Q: A tryptophan stands out in this site on an HD-GYP domain-containing protein from Deinococcus.

The target is: MHDITLWPSVGGVLEACGREHALDVAHLARWAAPALGIDPEVAYVAGLLHDVGKISVPVDILGAERALSASEWTLVRAHPVEGEGLIRKWWPDAPLAVLHAVRHHHERLDGQGYPDQLRSLPDLTALIAAADVYVALREARPYRVSRSVQESAEILRGEPLPAHVISAVLDAVVPCSASRVV

The starting minibinder is: SAQVQRVKRKVKRLLVLARAFLALLIQFNQANPAQIRELRRIIAEGDRLYAAIDRKSGPTARREFLNVLRQYFAYHVRMMAQFREQDRRANQ

Co-folded model of the target and the binder:
């Protein structure tokens, strides 16, 4: 029951929407969750499922190396809402915190995010947003090299997200600093 | 060739997406039998291209991929418009 990838269609959708990215976000969110008082398994599931709404976005738009038109951006920006809806179908009793995180993982504290232009975020939602940014910065892309741990951390610290959540994520990705001292 | 291998990866990505979409349509009963047959035909065309693609020139592979992509995109746009209309009526 804890392996949602065994549910009908979930594995195929994850593959279509970037399974490696989803797993990386899920693992980082799980590792960071205890520092925020969040159940690690809830954080894992929210991270794993955060991008499933990309099933509604044409593959050519998602992979574009060019500026997207306004209409193309509208399609991309729908994925949080589409993802929330898909999770309600798969999991009618999904925790509201998971649904909120999936719908709002592109919201930012300056109100410039989407879909609802929120200016405050529960810690789970902020955790998924921060983990998503960090993981994306670390990924190699066809049109740019991956960023280092140090560059990624610096960029994440500048994000309009709660500082205590950013700190929890960064502590999870650089935990070996304390072990190297030994 | 590098062009053929780039196109081959795009065909694979499209087929993964189309099969996942097909599985969702079936699981949630969101398409009639004709709509299911249409998507299966598009997938079958993509499968045939994928199986033969290493024997094609780069320009031929690209042209055939764009034809499958155009069919899938048109299908996807129609299905998403149908879903939005169904949601609009359900909210009245």
């Amino acid at each position: 029951m804890h392996d949602i990838t065994l549910w009908p269609s979930v594995g195929g959708v994850l593959e279509a929407c970037g399974r490696e990215h989803a797993l990386d976000v899920a693992h980082l969110a799980r590792w960071a969750a205890p520092a925020l008082g969040i159940d690690p398994e809830v954080a894992y599931v929210a991270g794993l499922l955060h991008d499933v709404g990309k099933i509604s976005v044409p593959v050519d738009i998602l992979g574009a190396e060019r500026a997207l038109s306004a209409s193309e951006w509208t399609l991309v920006r729908a994925h949080p809402v589409e993802g929330e809806g898909l999770i309600r179908k798969w999991w009618p009793d999904a925790p509201l915190a998971v649904l909120h995180a999936v719908r709002h993982h592109h919201e930012r504290l300056d109100g410039q995010g989407y879909p609802d232009q929120l200016r405050s975020l529960p810690d789970l939602t902020a955790l998924i947003a921060a983990a998503d940014v960090y993981v994306a910065l670390r990924e190699a892309r066809p049109y740019r090299v991956s960023r280092s741990v140090q560059e990624s951390a610096e960029i994440l610290r500048g994000e309009p997200l709660p500082a205590h959540v950013i700190s929890a994520v960064l502590d999870a990705v650089v935990p070996c600093s304390a072990s190297r001292v030994v | 060739s590098a062009q053929v291998q780039r196109v081959k990866r795009k065909v694979k990505r499209l087929l993964v997406l189309a099969r996942a979409f097909l599985a969702l349509l079936i699981q949630f009963n969101q398409a009639n039998p004709a709509q299911i047959r249409e998507l299966r035909r598009i997938i079958a065309e993509g499968d045939r291209l994928y199986a033969a693609i290493d024997r094609k020139s780069g320009p031929t592979a690209r042209r055939e991929f764009l034809n499958v992509l155009r069919q899938y995109f048109a299908y996807h746009v129609r299905m998403m418009a149908q879903f939005r209309e169904q949601d609009r009526r359900a909210n009245q």

How does the binder meet that tryptophan?

A: Binder L24 and F28, on helix 1, rest against it at target position 90, while binder helix 3 lies along target S56 to D60. All structures and binding effects here are computed, not measured.

Q: With the start as the current lead, is the binder mutant A20→W + L24→E affinity-enhancing, affinity-reducing or neutral?

A: Affinity-reducing, by prediction. Binder A20 fits against target G12 and V13, and L24 against target V13, I55, L86 and W90. The mutant has no reliable placement. Bulk in a tight spot or charge in a hydrophobic patch could be responsible.

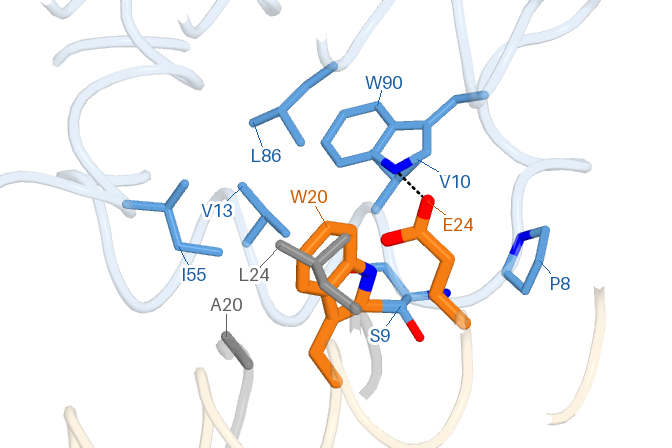
A20→W + L24→E near target V13, I55, L86 and W90, with old side chains gray, new ones orange and target residues blue. These views use one predicted model apiece and draw its polar contacts as dashes; the text follows the consensus of the predictions, so the two can differ.

Q: Does F28→Y weaken or strengthen binding?

A: It weakens predicted binding. Binder F28 lies against target K89 and W90. The added hydroxyl may suit that spot poorly, but the mutant's geometry is too uncertain to tell.

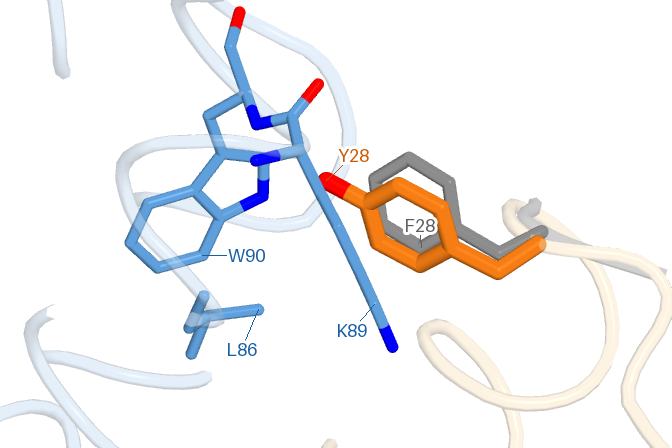
F28→Y overlaid on the lead's pose, near target L86, K89 and W90.

Q: Is binding lower or higher after Q27→V + M80→K?

A: Lower, as modelled. Binder Q27 touches target P8 and hydrogen-bonds to target S9, while binder M80 meets target S56. Valine's side chain cannot make that bond, but no dependable complex emerges, and either substitution could matter.

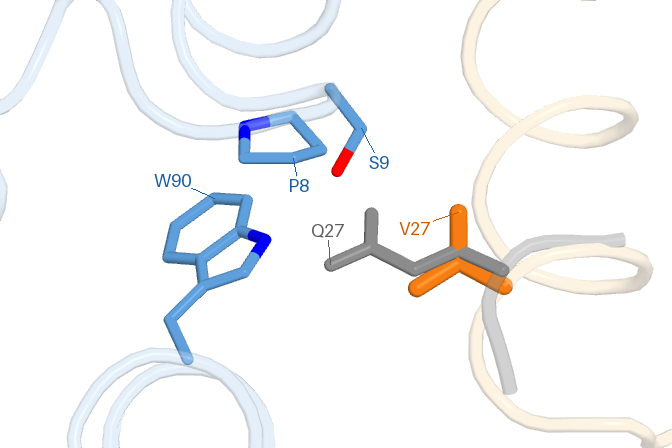
Q27→V overlaid on the lead's pose, near target P8, S9 and W90.

Q: How would you classify Q27→W?

A: As reducing predicted affinity. The binder's position becomes uncertain. A bulky ring probably cannot reproduce glutamine's fit against target P8 and S9.

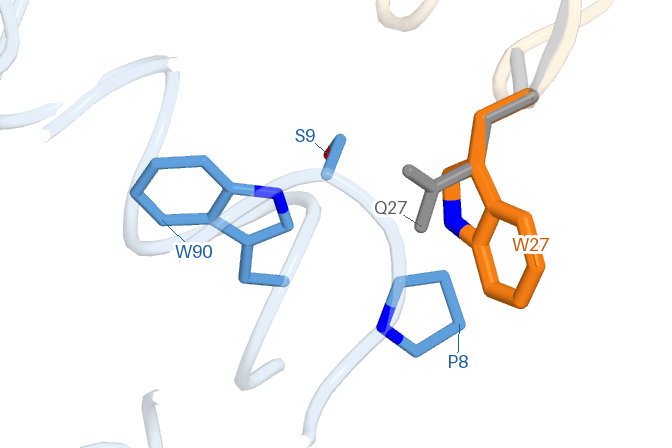
Q27→W overlaid on the lead's pose, near target P8, S9 and W90.

Q: Does A20→V + H76→Y weaken or strengthen binding?

A: It weakens modelled binding. Both substitutions add bulk, beside target G12 and V13 and target S56 respectively. Crowding is plausible, though no trustworthy arrangement shows it.

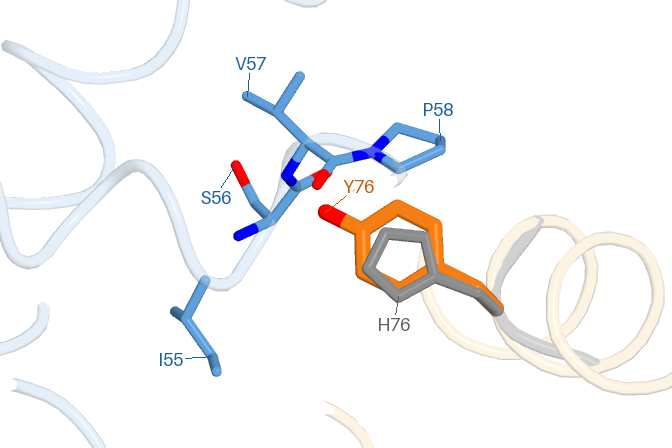
H76→Y overlaid on the lead's pose, near target I55 to P58.

Q: Is binding lower or higher after F73→R + R84→Q?

A: Far higher, by prediction, making this the current lead. On helix 3, R73 keeps phenylalanine's contact with target P58 and adds a salt bridge to target D60. Binder Q84 hydrogen-bonds to target E82, where arginine has no lasting contact. Both suit acidic partners, but this pair alone cannot divide the credit.

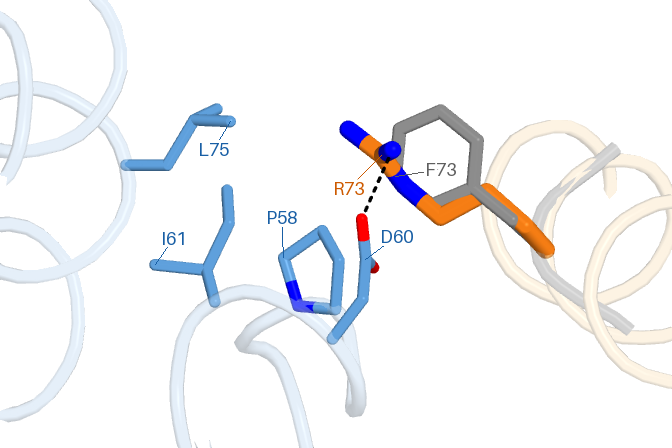
F73→R near target P58, D60, I61 and L75.

Q: Which class does Q27→S fall into?

A: Strongly affinity-reducing, as computed. Serine only grazes target P8 and S9, apparently too short for glutamine's hydrogen bond. Binder L24 also loses target L86, and binder Q30 its bond to target K89, although binder D87 gains a salt bridge to that lysine.

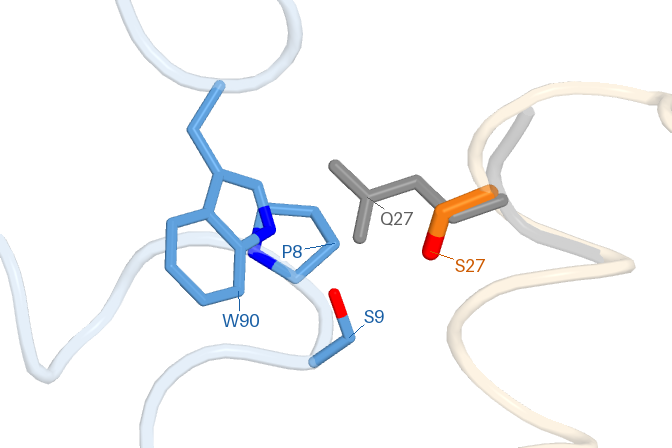
Q27→S near target P8, S9 and W90.

Q: Does F28→I + R73→P weaken or strengthen binding?

A: It greatly weakens predicted binding, leaving no credible placement. The ring against target W90 and the charge facing target D60 both go, and proline may also distort helix 3.

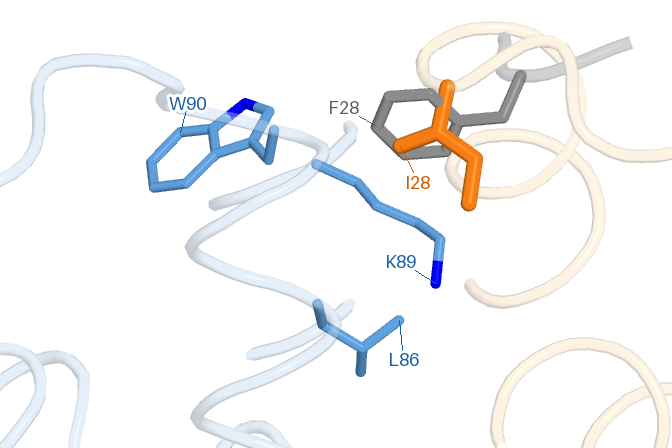
F28→I near target L86, K89 and W90.

Q: Is binding lower or higher after L17→H?

A: Much higher, as modelled, and this becomes the current lead. On helix 1, leucine simply touches target A16, I55 and V59. Histidine stays against the latter two and hydrogen-bonds to the backbone of target I55 and V57, which likely explains the gain. Binder L14 also picks up target V59, and binder H76 target V57.

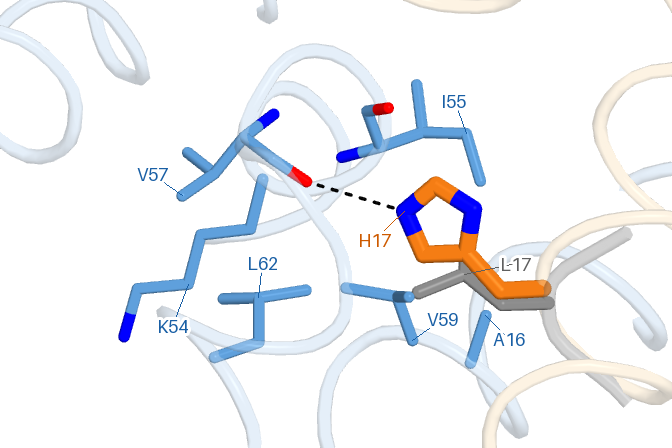
L17→H near target A16, I55, V57 and V59.

Q: How does R13→L + M80→L classify?

A: Neutral in the predictions, so it is not kept. Binder L13 retains arginine's contact with target V59 but loses G63, and binder L80 still meets target S56. Among other shifts, binder R9 gains a salt bridge to target E65, perhaps offsetting the losses.

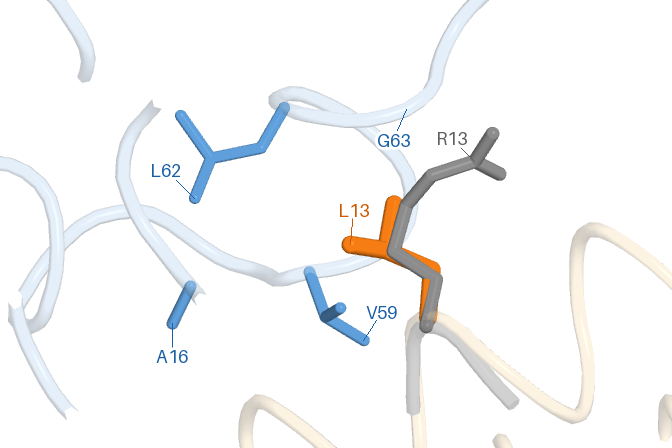
R13→L near target V59, L62 and G63.

Q: Does F28→I + H76→V weaken or strengthen binding?

A: It sharply weakens computed binding. Binder I28 keeps target K89 but loses W90. Binder V76 gives up histidine's bond to the target I55 backbone and its contacts with target S56 and V57. Binder H17 loses its bond to target V57 too. Both replacements may lack the necessary reach.

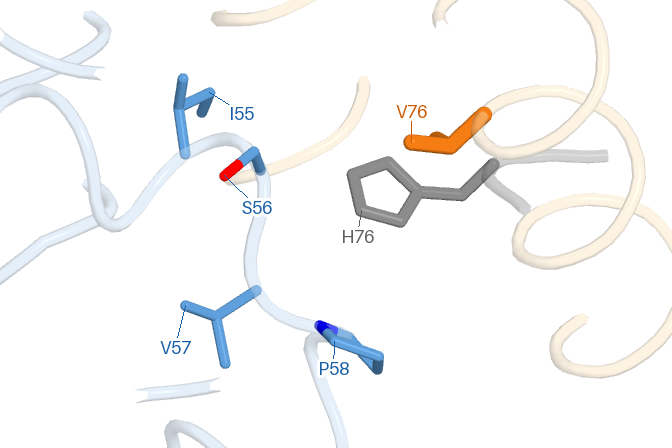
H76→V near target I55 to P58.

Q: Is binding lower or higher after A20→I + H76→Y?

A: Far lower, by prediction, with no convincing complex. Isoleucine may crowd target G12 and V13, and tyrosine may not reproduce histidine's bond to the target I55 backbone.

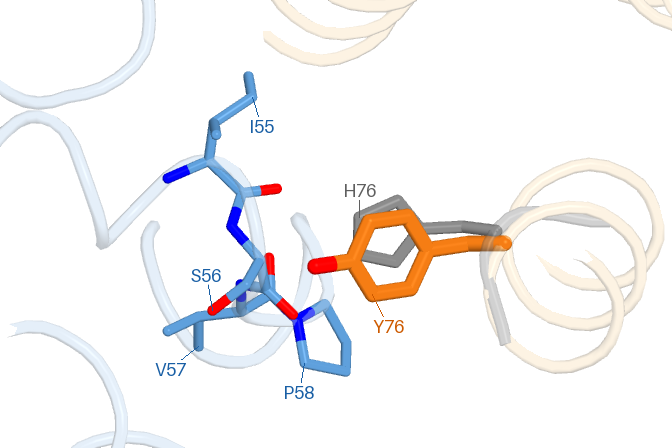
H76→Y overlaid on the lead's pose, near target I55 to P58.

Q: Is L14→F + M80→N enhancing, reducing or neutral?

A: Neutral for predicted affinity, so the lead stands. Binder F14 only brushes target V59, where leucine sits snugly. Binder N80 stays against target S56 and adds a hydrogen bond to its backbone. The effects may cancel, or both be small.

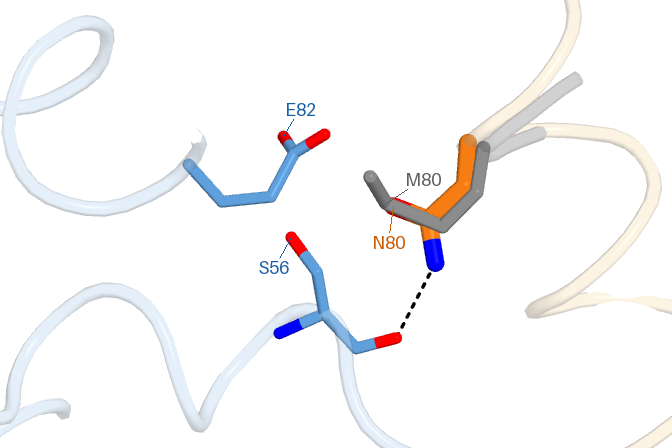
M80→N near target S56 and E82.

Q: Does A23→E + F83→V weaken or strengthen binding?

A: It strengthens predicted binding, and both substitutions join the current lead. Their own contacts explain little: binder position 23 touches target S9 either way, and position 83 goes from no stable contact to skimming target K89. The benefit may be indirect, as binder L24 reaches target S9, binder Q30 bonds to target K89 again, and binder Q84 settles against target E82.

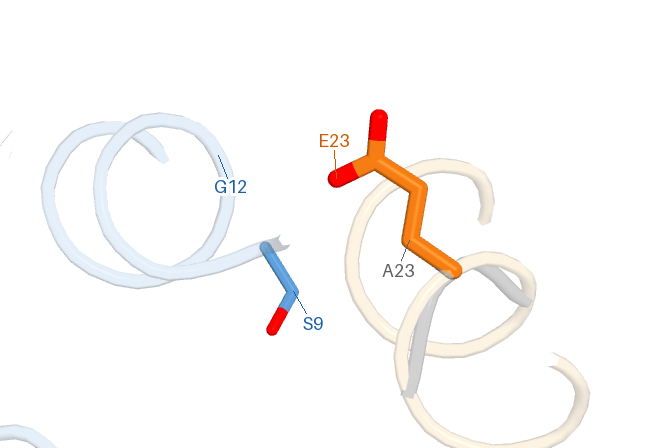
A23→E near target S9 and G12.

Q: Is binding lower or higher after V16→A?

A: Neither; it is modelled as essentially the same, and valine stays. Alanine largely gives up contact with target E15 and A16, suggesting that this packing contributes little.

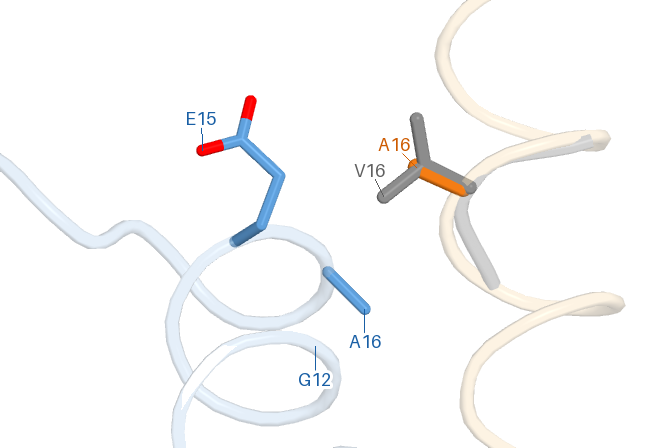
Binder V16→A near target G12, E15 and A16.

Q: How would you classify N67→R?

A: As neutral by prediction, so it is not carried forward. Neither side chain at this helix 3 position consistently reaches the target.

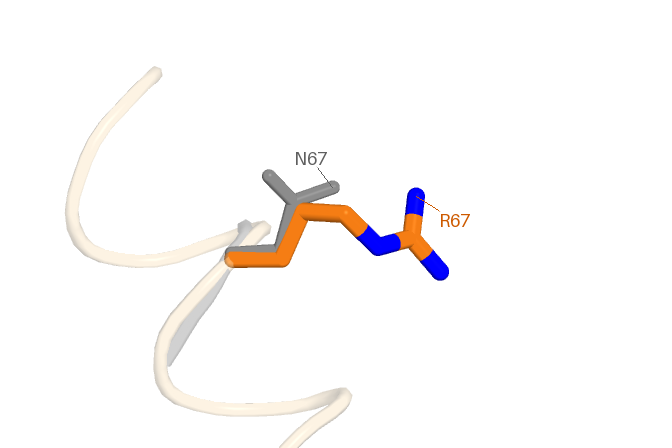
N67→R, with no target residue close enough to draw.

Q: Does V16→A + Q84→R weaken or strengthen binding?

A: Neither; predicted binding is steady and the lead stands. The binder's alanine just grazes target A16, while R84 trades glutamine's hydrogen bond with target E82 for a salt bridge. Since V16→A alone is neutral, restoring arginine seems harmless, which points to R73 as the source of the earlier paired gain.

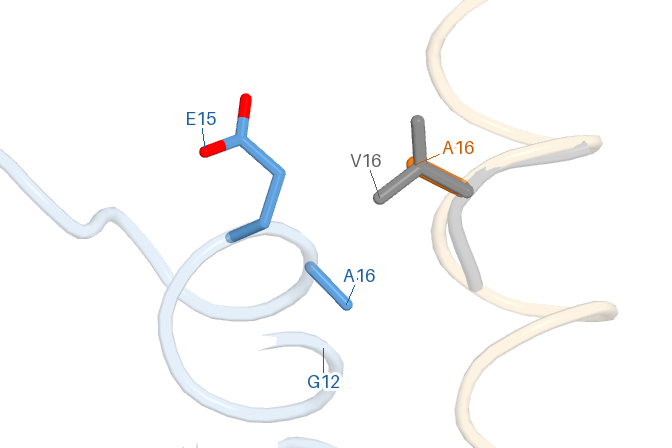
Binder V16→A near target G12, E15 and A16.

Q: Is binding lower or higher after L69→Y + Y72→L?

A: Lower, as computed. Binder Y69 keeps leucine's contact with target D60 and adds a hydrogen bond, but binder L72 loses tyrosine's hold on target V59. Packing of binder R73 against target D60 and binder R13 against target G63 also goes. These losses seem to outweigh the new bond.

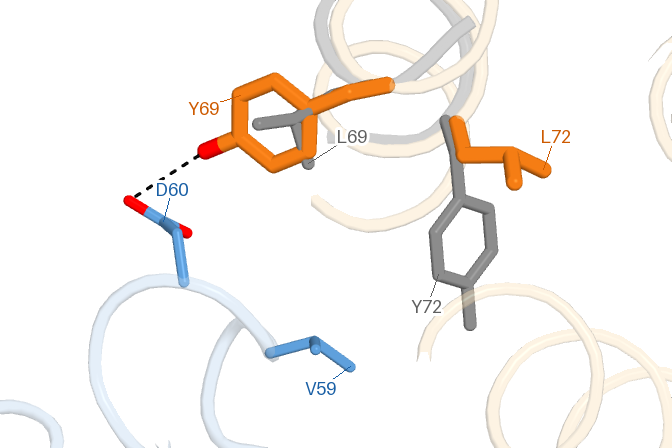
L69→Y + Y72→L near target V59 and D60.

Q: Which design is best overall?

A: The one carrying L17→H + A23→E + F73→R + F83→V + R84→Q. It is predicted to bind far better than the start, with a confidently modelled interface.

Its sequence is: SAQVQRVKRKVKRLLVHARAFLELLIQFNQANPAQIRELRRIIAEGDRLYAAIDRKSGPTARREFLNVLRQYRAYHVRMMAQVQEQDRRANQ

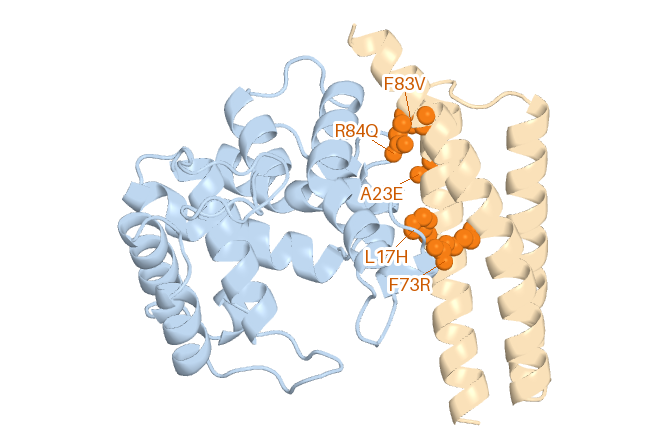
The final complex, with the target pale blue, the binder pale orange and side chains that differ from the start as orange spheres.

Q: What does this target want from a binder?

A: The predictions favor hydrophobic packing supported by well-placed polar groups. On binder helix 1, that means histidine at 17 for the target I55 and V57 backbone, glutamine at 27 for target S9, and phenylalanine at 28 against target W90. Paired substitutions also suggest a small residue at 20, a hydrophobic one at 24 and, on helix 3, tyrosine at 72, arginine at 73 for target D60, and histidine at 76 for the target backbone. Binder E23 and V83 are favored together, while positions 13, 14, 16, 67, 80 and 84 tolerate some change.

The predictions argue against replacing binder Q27 with serine or tryptophan, or F28 with tyrosine. With less certainty, they disfavor bulk at 20, charge at 24, isoleucine at 28, proline at 73, and valine or tyrosine at 76.